How does a small protein hold on to a helical surface where greasy side chains lie among charged ones? It has to shield the nonpolar patches from water, give partners to any polar groups it covers, and do both without crowding. Our target is a Bcl-2 homology region 1-3 domain-containing protein from Dreissena polymorpha, and our binder is a helical miniprotein of 67 residues. Every structure here is computed, and every verdict on binding comes from a prediction of the interface, with nothing measured.

Target: MNTYLQKGLLELQNNKYSKAIFDVVNTVPVCKTVFVLIANEMLPDLNWGRILTLYTFQQQMVKKSNYDPEFSEFTEIWLKQNVTPWIEANGGWEGLNTFLHGRKSIGEYLRESLTFLWNWNK

Starting binder: NILLEILDPLLPEARKLLANPEELASNPKVMRRYVRVLRGIGKVLAKMMDIAFGNGDDDDEEEEEEQ

Predicted structure:
Amino acid sequence: MNTYLQKGLLELQNNKYSKAIFDVVNTVPVCKTVFVLIANEMLPDLNWGRILTLYTFQQQMVKKSNYDPEFSEFTEIWLKQNVTPWIEANGGWEGLNTFLHGRKSIGEYLRESLTFLWNWNK
Amino acid sequence: NILLEILDPLLPEARKLLANPEELASNPKVMRRYVRVLRGIGKVLAKMMDIAFGNGDDDDEEEEEEQ
Repeated sequence: MNTYLQKGLLELQNNKYSKAIFDVVNTVPVCKTVFVLIANEMLPDLNWGRILTLYTFQQQMVKKSNYDPEFSEFTEIWLKQNVTPWIEANGGWEGLNTFLHGRKSIGEYLRESLTFLWNWNK
Repeated sequence: NILLEILDPLLPEARKLLANPEELASNPKVMRRYVRVLRGIGKVLAKMMDIAFGNGDDDDEEEEEEQ
């Protein structure tokens, strides 16, 4: 998994709307068709926020499936096929990093950087 | 929040439709309703995350403080 994507997914978990994703996952069955029907509605007007949402939804559904290999592979391939062209047109995964840093205050950025380095050196 | 008000009824409706899987499987009108509910959930999630990431904390509440 891409490092910038991992960072964005962690930031989404602190977002006030992240609970809505969990509530949806807890409501719907683990089913390829259900995943596609919900995820497909996010593809018009893609942006980095929607990219993060799609991957969070996929990861939570995979977790609910108890990491079923067939479901995991299908949903990962489906997502990559549908979002990769947009990602490449918008700077690749480096574009996500720029998006994430553009949203943070200087103090928040420094604090997260120091926390990351501290935990890494333990 | 209007998006949460839209989402709040969709989740129970999806649960209700799944509670009778035989009817869901055999009745095209019920299946179409389930598909519509699932698509509605996706649209609301998309809009919630557009707001969460696209607008910041938006609102034009950048009002001045009065002295």

The binder meets the target mainly through its first and third helices. Each mutant carries edits to the best design so far, which we call the parent, and is judged against it.

## Mutant 1

R39N + M49L on the binder: predicted binding is far down against the parent. In the third helix, Arg39 forms a salt bridge with the target's Glu41, whereas neutral Asn39 only touches it. Leu49 keeps the methionine's neighbors, the target's Tyr17, Ile21 and Thr53, but the binder shifts position. The lost charge pair or the branched shape of leucine could be responsible.

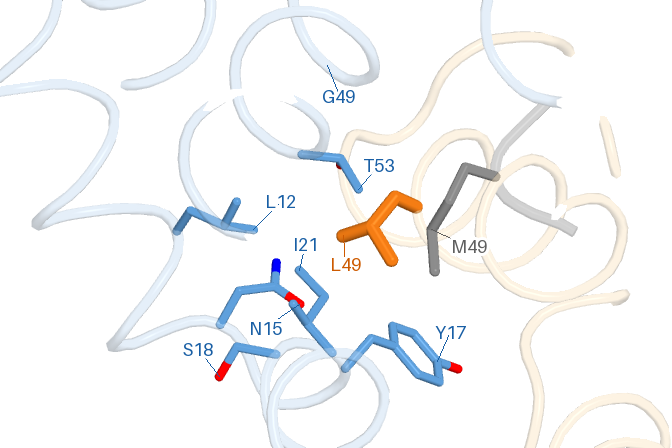
M49L near the target's Tyr17, Ile21 and Thr53, with the old side chain gray, the new one orange and target residues blue. Dashes in these pictures mark polar contacts in a single prediction; the text follows the consensus of the predictions, so the two can differ.

## Mutant 2

The predicted affinity of the L45Q mutant comes out far behind the parent's. Leu45, in the third helix, sits among the target's Ala20, Ile21, Val24 and Met42. Glutamine retains only Ile21 and Met42. These nonpolar surroundings probably give its amide little in exchange for the water it sheds.

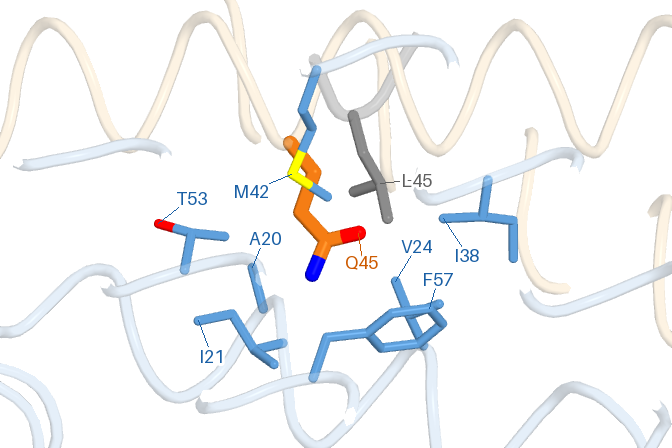
L45Q among the target's Ala20, Ile21, Val24 and Met42.

## Mutant 3

The L38N + A46I mutant should bind much less avidly than the parent. Binder Leu38 rests against the target's Val34, Leu37 and Ile38, and binder Ala46 against its Met42 and Arg50. The mutant cannot be placed reliably, so its contacts are unknown. Plausibly, asparagine is too polar for the first site, isoleucine too bulky for the second, or both.

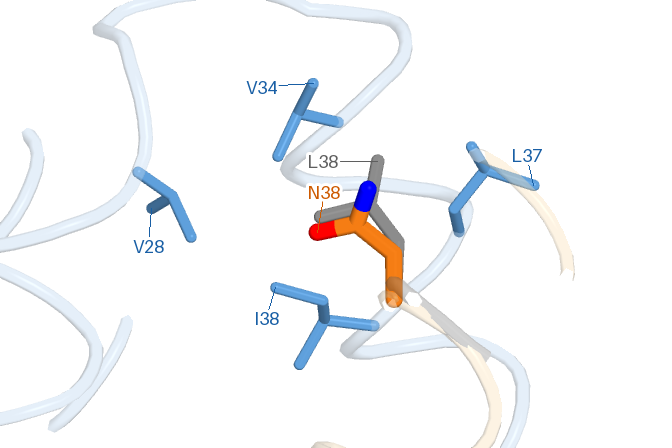
L38N beside the target's Val34, Leu37 and Ile38.

## Mutant 4

Following G42E + F53N, the binder is expected to hold the target far less tightly. Binder Gly42 just grazes the target's Ile38, Glu41 and Met42, while binder Phe53 nestles among its Leu12, Gly49, Leu52, Phe99 and Arg103. Again no dependable arrangement emerges. Glutamate may crowd the helix and repel the target's Glu41, and asparagine is a poor substitute for a large nonpolar ring.

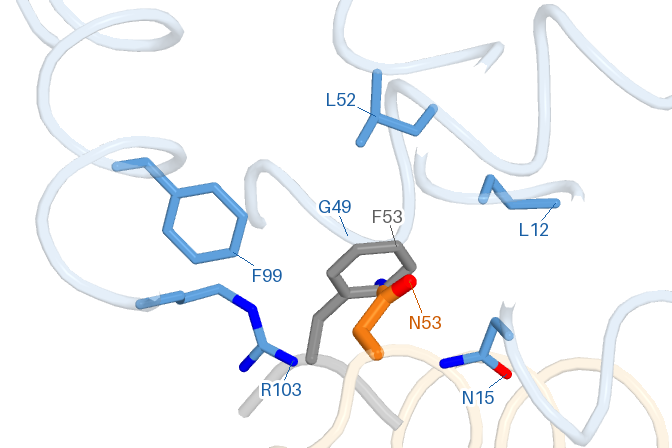
F53N, laid onto the parent's pose, near the target's Leu12, Leu52, Phe99 and Arg103.

## Mutant 5

What L11I + A14L does to predicted binding is leave it about as it is. In the first helix, Ile11 keeps the leucine's contacts with the target's Val24 and Thr27 but loses Asp23. Leu14 leans on that same Thr27, which alanine hardly reaches. The changes may be individually minor, or they may cancel. The parent stays.

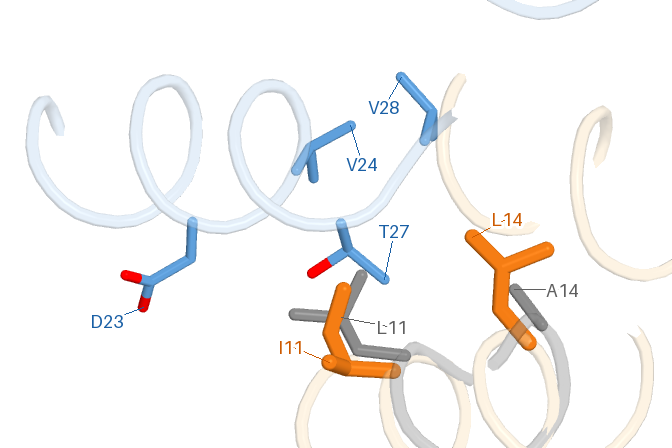
L11I + A14L near the target's Asp23, Val24 and Thr27.

## Mutant 6

I41V + F53M on the binder: predicted binding is down. Valine, like isoleucine, touches the target's Val24. Met53 keeps the target's Gly49 and Phe99 and a backbone hydrogen bond to Arg103, but loses Leu12, Leu52 and the packing against Arg103. A slender chain seems to fill this pocket less well than a ring, though the smaller valine may contribute.

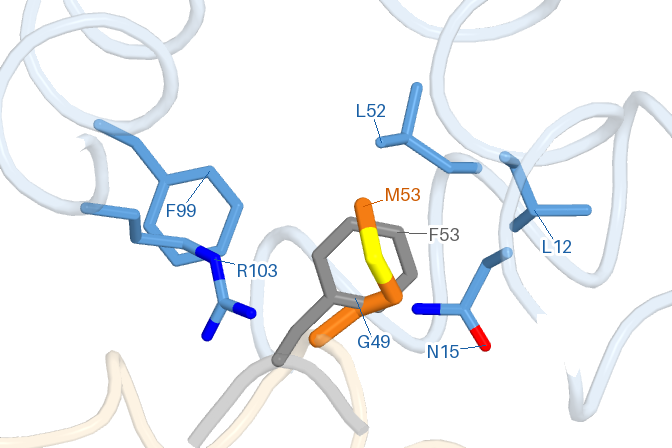
F53M near the target's Leu12, Gly49, Leu52, Phe99 and Arg103.

## Mutant 7

The computed affinity of the L45D mutant falls far behind the parent's. Leucine's fit among the target's Ala20, Ile21, Val24 and Met42 gives way to a complex too uncertain to read. Burying a carboxylate without a partner is costly, which extends the likely lesson of glutamine at this position.

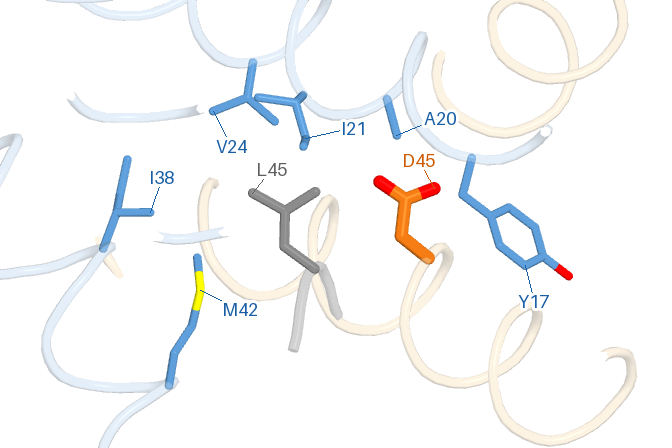
L45D, laid onto the parent's pose, near the target's Ala20, Ile21, Val24 and Met42.

## Mutant 8

The A46G mutant should bind more avidly than the parent. Alanine touches the target's Met42 and Arg50, while glycine gives up that packing and makes a backbone hydrogen bond to Arg50. Glycine usually destabilizes a helix, but here removing the methyl group may allow a closer approach. This mutant becomes the parent.

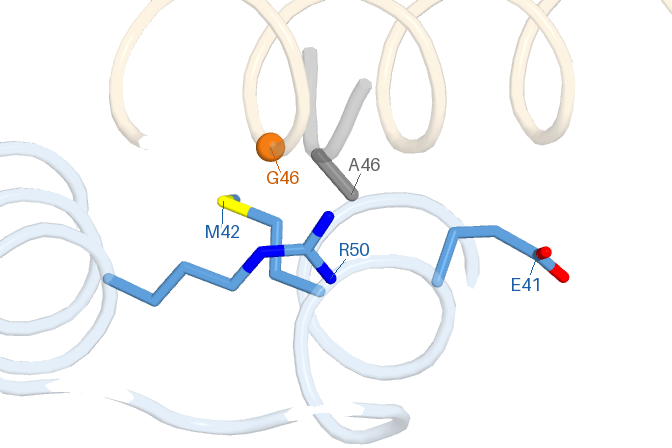
A46G beside the target's Glu41, Met42 and Arg50.

## Mutant 9

Following L11V + A14Q, the binder is predicted to grip less tightly. Val11 retains the target's Thr27 but loses Asp23 and Val24. Gln14 touches the target's Val28 and hydrogen bonds to the backbone of Thr27, yet the binder shifts and its Arg15 loses a hydrogen bond to that threonine. The new contacts apparently do not repay the losses.

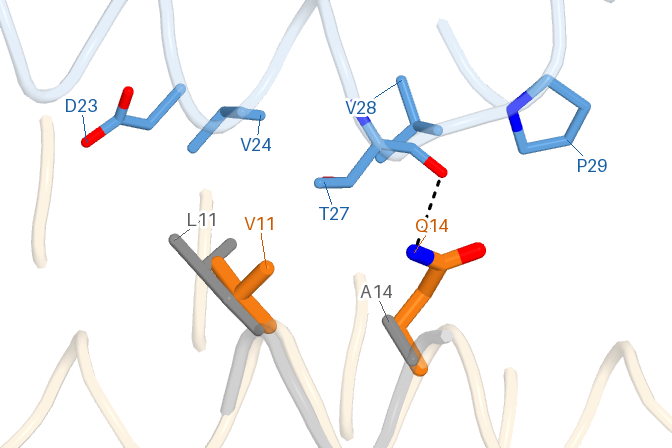
L11V + A14Q near the target's Asp23, Val24, Thr27 and Val28.

## Mutant 10

What L38M + F53S does to predicted binding is weaken it. Met38 trades the target's Val34 for Val28, keeping Leu37 and Ile38. Ser53 retains only the target's Phe99 from the ring's pocket. The binder shifts, bringing its Tyr34 against the target's Val34 and breaking the hydrogen bond from its Asn1 to the target's Tyr17. The emptied pocket is a likely cause, though not an isolated one.

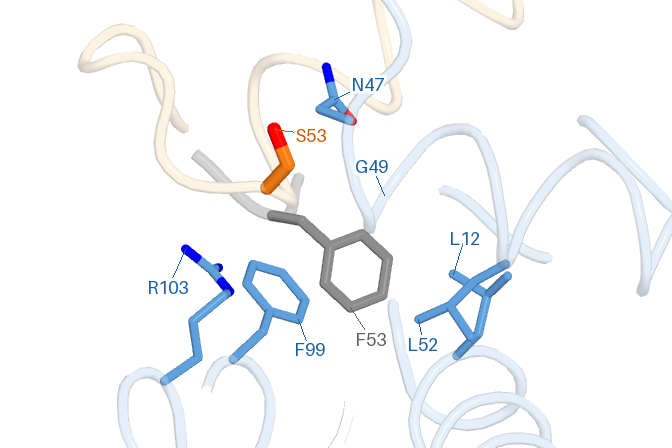
F53S near the target's Leu12, Gly49, Leu52 and Phe99.

## Mutant 11

G42Y + A52Y on the binder: expected binding is sharply down. In the parent, Gly42 skims the target's Ile38, Glu41 and Met42, and Ala52 touches the target's Tyr17 while its backbone hydrogen bonds to Arg103. With tyrosines at both positions, no trustworthy placement is found. One or both rings may lack room.

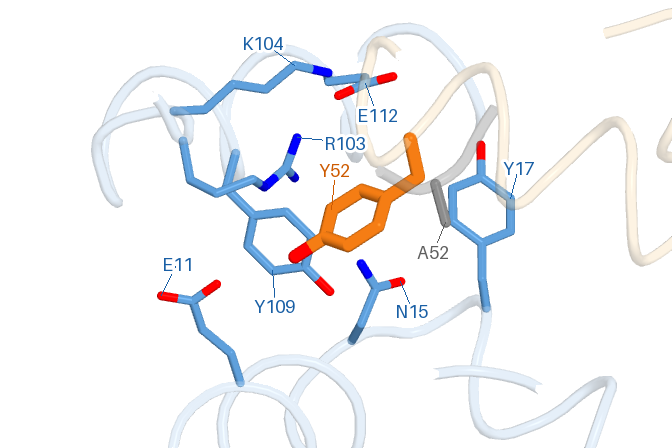
A52Y near the target's Asn15, Tyr17 and Arg103.

## Mutant 12

The predicted affinity of the L4E + K43R mutant comes out ahead. Binder Lys43 only brushes the target's Glu41, whereas Arg43 forms a salt bridge with it, as suits a long side chain ending in a broad charged group. In the first helix, Leu4 has no lasting target contact, Glu4 lightly touches the target's Tyr17, and binder Leu7 loses the target's Ala20. The salt bridge is the likelier explanation, but the edits are not tested apart. Both pass into the new parent.

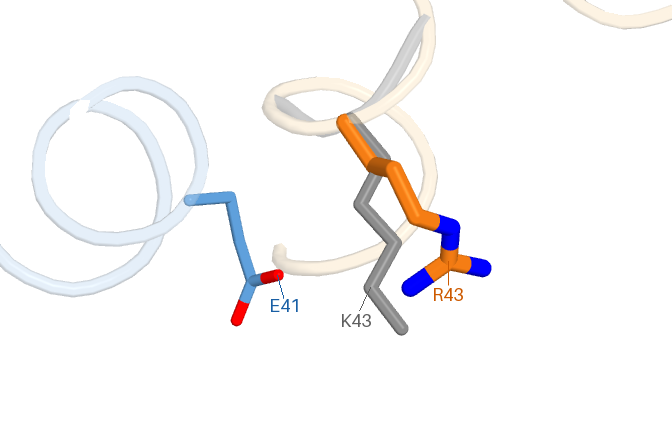
K43R beside the target's Glu41.

## Mutant 13

The E65S + E66N mutant should bind about as well as the parent. These positions lie in the binder's acidic fourth helix and make no steady contact with the target before or after. Their charges seem to matter little, and the parent is retained.

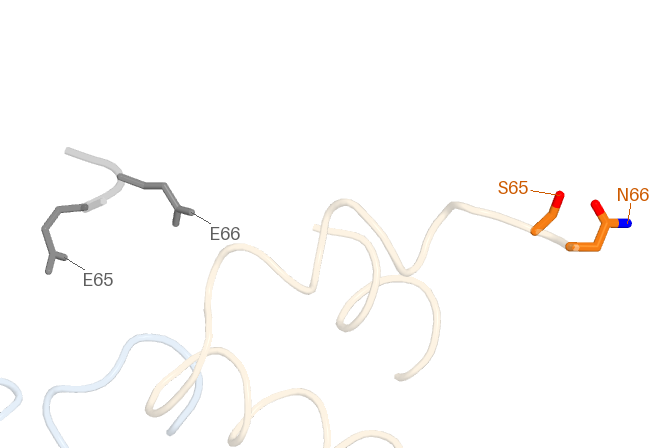
E65S + E66N, with the old binder laid onto the new pose and no target residue close enough to draw.

## Mutant 14

Following E65F, the binder is expected to bind about as tightly as the parent. Phenylalanine, like glutamate, finds no stable partner on the target, and a hydrophobic ring presumably needs a surface to cover. Elsewhere, binder Asn55 loses touch with the target's Asn47 at no evident cost. The edit is dropped.

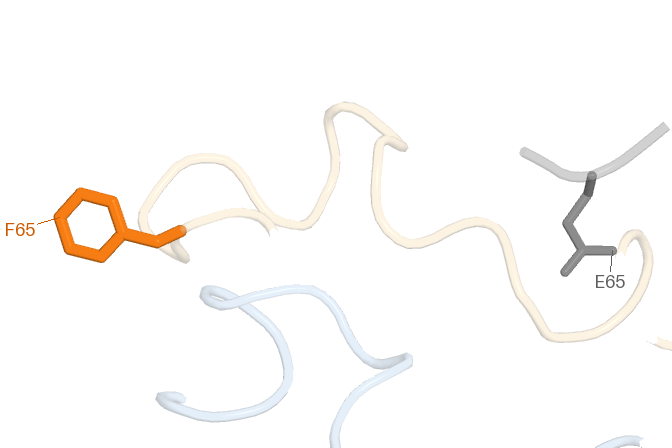
E65F, with the old binder laid onto the new pose and no target residue in range.

## Mutant 15

What P12A + N55Y does to predicted binding is strengthen it. In the loop after the third helix, Asn55 touches the target's Asn47. Tyr55 keeps that contact and reaches the target's Phe99, adding an aromatic neighbor to a ring that binder Phe53 already meets. Position 12 has no steady target contact either way, though replacing proline may steady the first helix.

Elsewhere, binder Leu7 regains the target's Ala20, and binder Ala52 again makes its backbone hydrogen bond to the target's Arg103. Against that, binder Met48 loses the target's Tyr17, and binder Asp8 nears the target's like-charged Asp23. Credit cannot be divided between the edits, and both are carried forward.

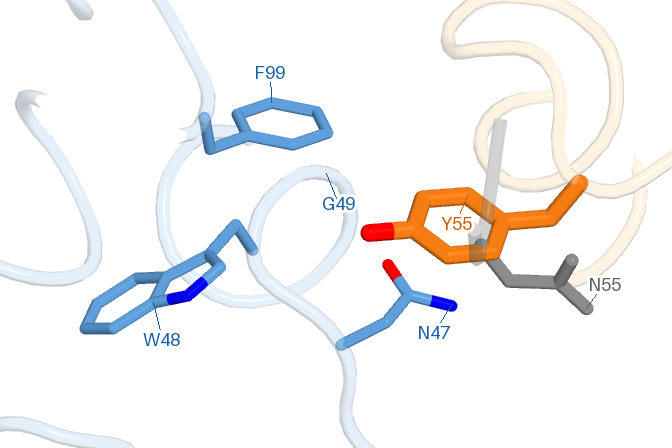
N55Y near the target's Asn47, Trp48, Gly49 and Phe99.

## Mutant 16

D50E + E61D on the binder: predicted binding is down. Binder Asp50 hydrogen bonds to the target's Asn47 and forms a salt bridge with its Arg50. Glutamate keeps both and adds packing against the arginine, while position 61 stays clear of the target. The contacts do not explain the decline.

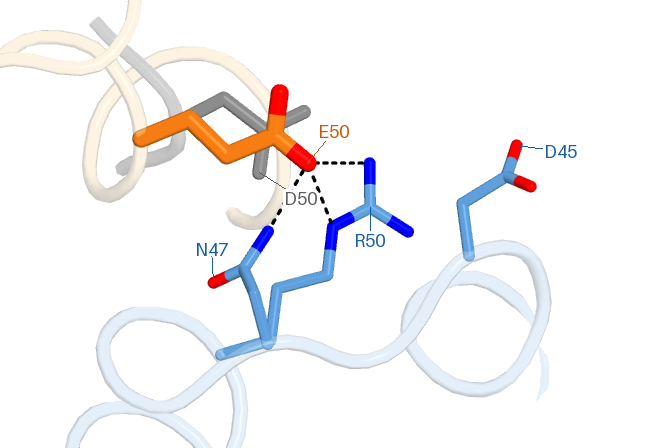
D50E near the target's Asp45, Asn47 and Arg50.

## Mutant 17

The modelled affinity of the G42D + M48Q mutant comes out far behind. The parent's Gly42 lies close to the target's Ile38, Glu41 and Met42, and its Met48 covers the target's Ala20. The mutant has no reliable docked position. Every replacement of Gly42 accompanies such a result, suggesting a lack of space, although each comes with a second edit.

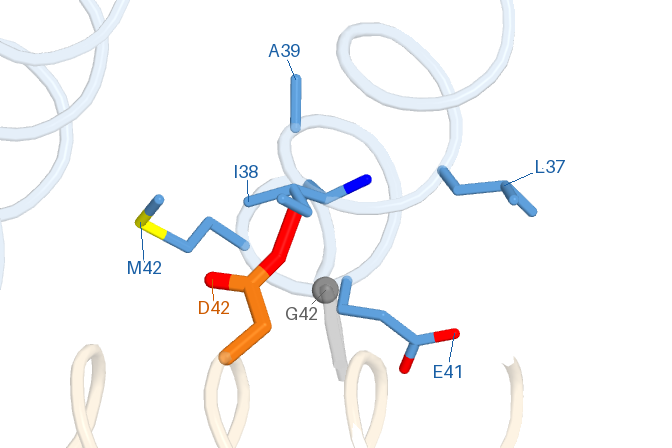
G42D near the target's Ile38, Glu41 and Met42.

## Mutant 18

The L38V + L45K mutant should bind far less avidly than the parent. Val38 keeps the target's Leu37 and Ile38 but loses Val34. Lys45 keeps the target's Ile21 and Met42 but loses Ala20 and Thr53. Binder Ala52 also loses its hydrogen bond to the target's Arg103.

There are gains: binder Tyr34 meets the target's Val34, Arg39 forms a salt bridge with the target's Glu41, and Asp50 presses against the target's Arg50. They are probably outweighed by placing a charge in a nonpolar site, consistent with the other edits at position 45.

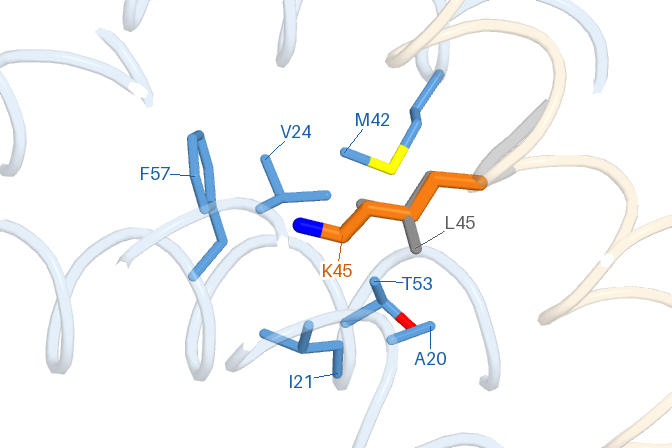
L45K among the target's Ala20, Ile21, Met42 and Thr53.

## What the target asks for

The best design is mutant 15, which carries L4E + P12A + K43R + A46G + N55Y. It is predicted to bind far better than the starting design, with a confidently modelled interface.

Final binder: NILEEILDPLLAEARKLLANPEELASNPKVMRRYVRVLRGIGRVLGKMMDIAFGYGDDDDEEEEEEQ

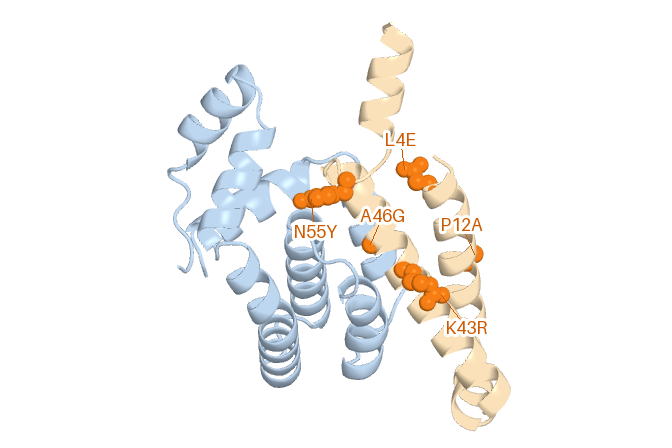
The final complex, with the target pale blue, the binder pale orange and side chains that differ from the start as orange spheres.

The predictions favor a nonpolar face on the binder's third helix. The clearest case is Leu45, set against the target's Ala20, Ile21 and Met42. Paired edits also support Leu38 against the target's Val34, Leu37 and Ile38, Met49 against its Tyr17 and Ile21, and Phe53 in the pocket around its Leu12, Leu52 and Phe99. On the first helix, leucine or isoleucine at position 11 suits the target's Val24 and Thr27.

Where the helices come close, the predictions favor glycine, directly at binder position 46 and less certainly at 42. Around this core they favor binder Arg43 facing the target's Glu41, binder Asp50 facing its Asn47 and Arg50, and binder Tyr55 reaching its Phe99, each on evidence from paired edits.

They argue against polar or charged side chains at binder position 45, smaller replacements for Phe53 and added bulk at Gly42. Edits near the end of the acidic tail, away from the target, offer no predicted gain.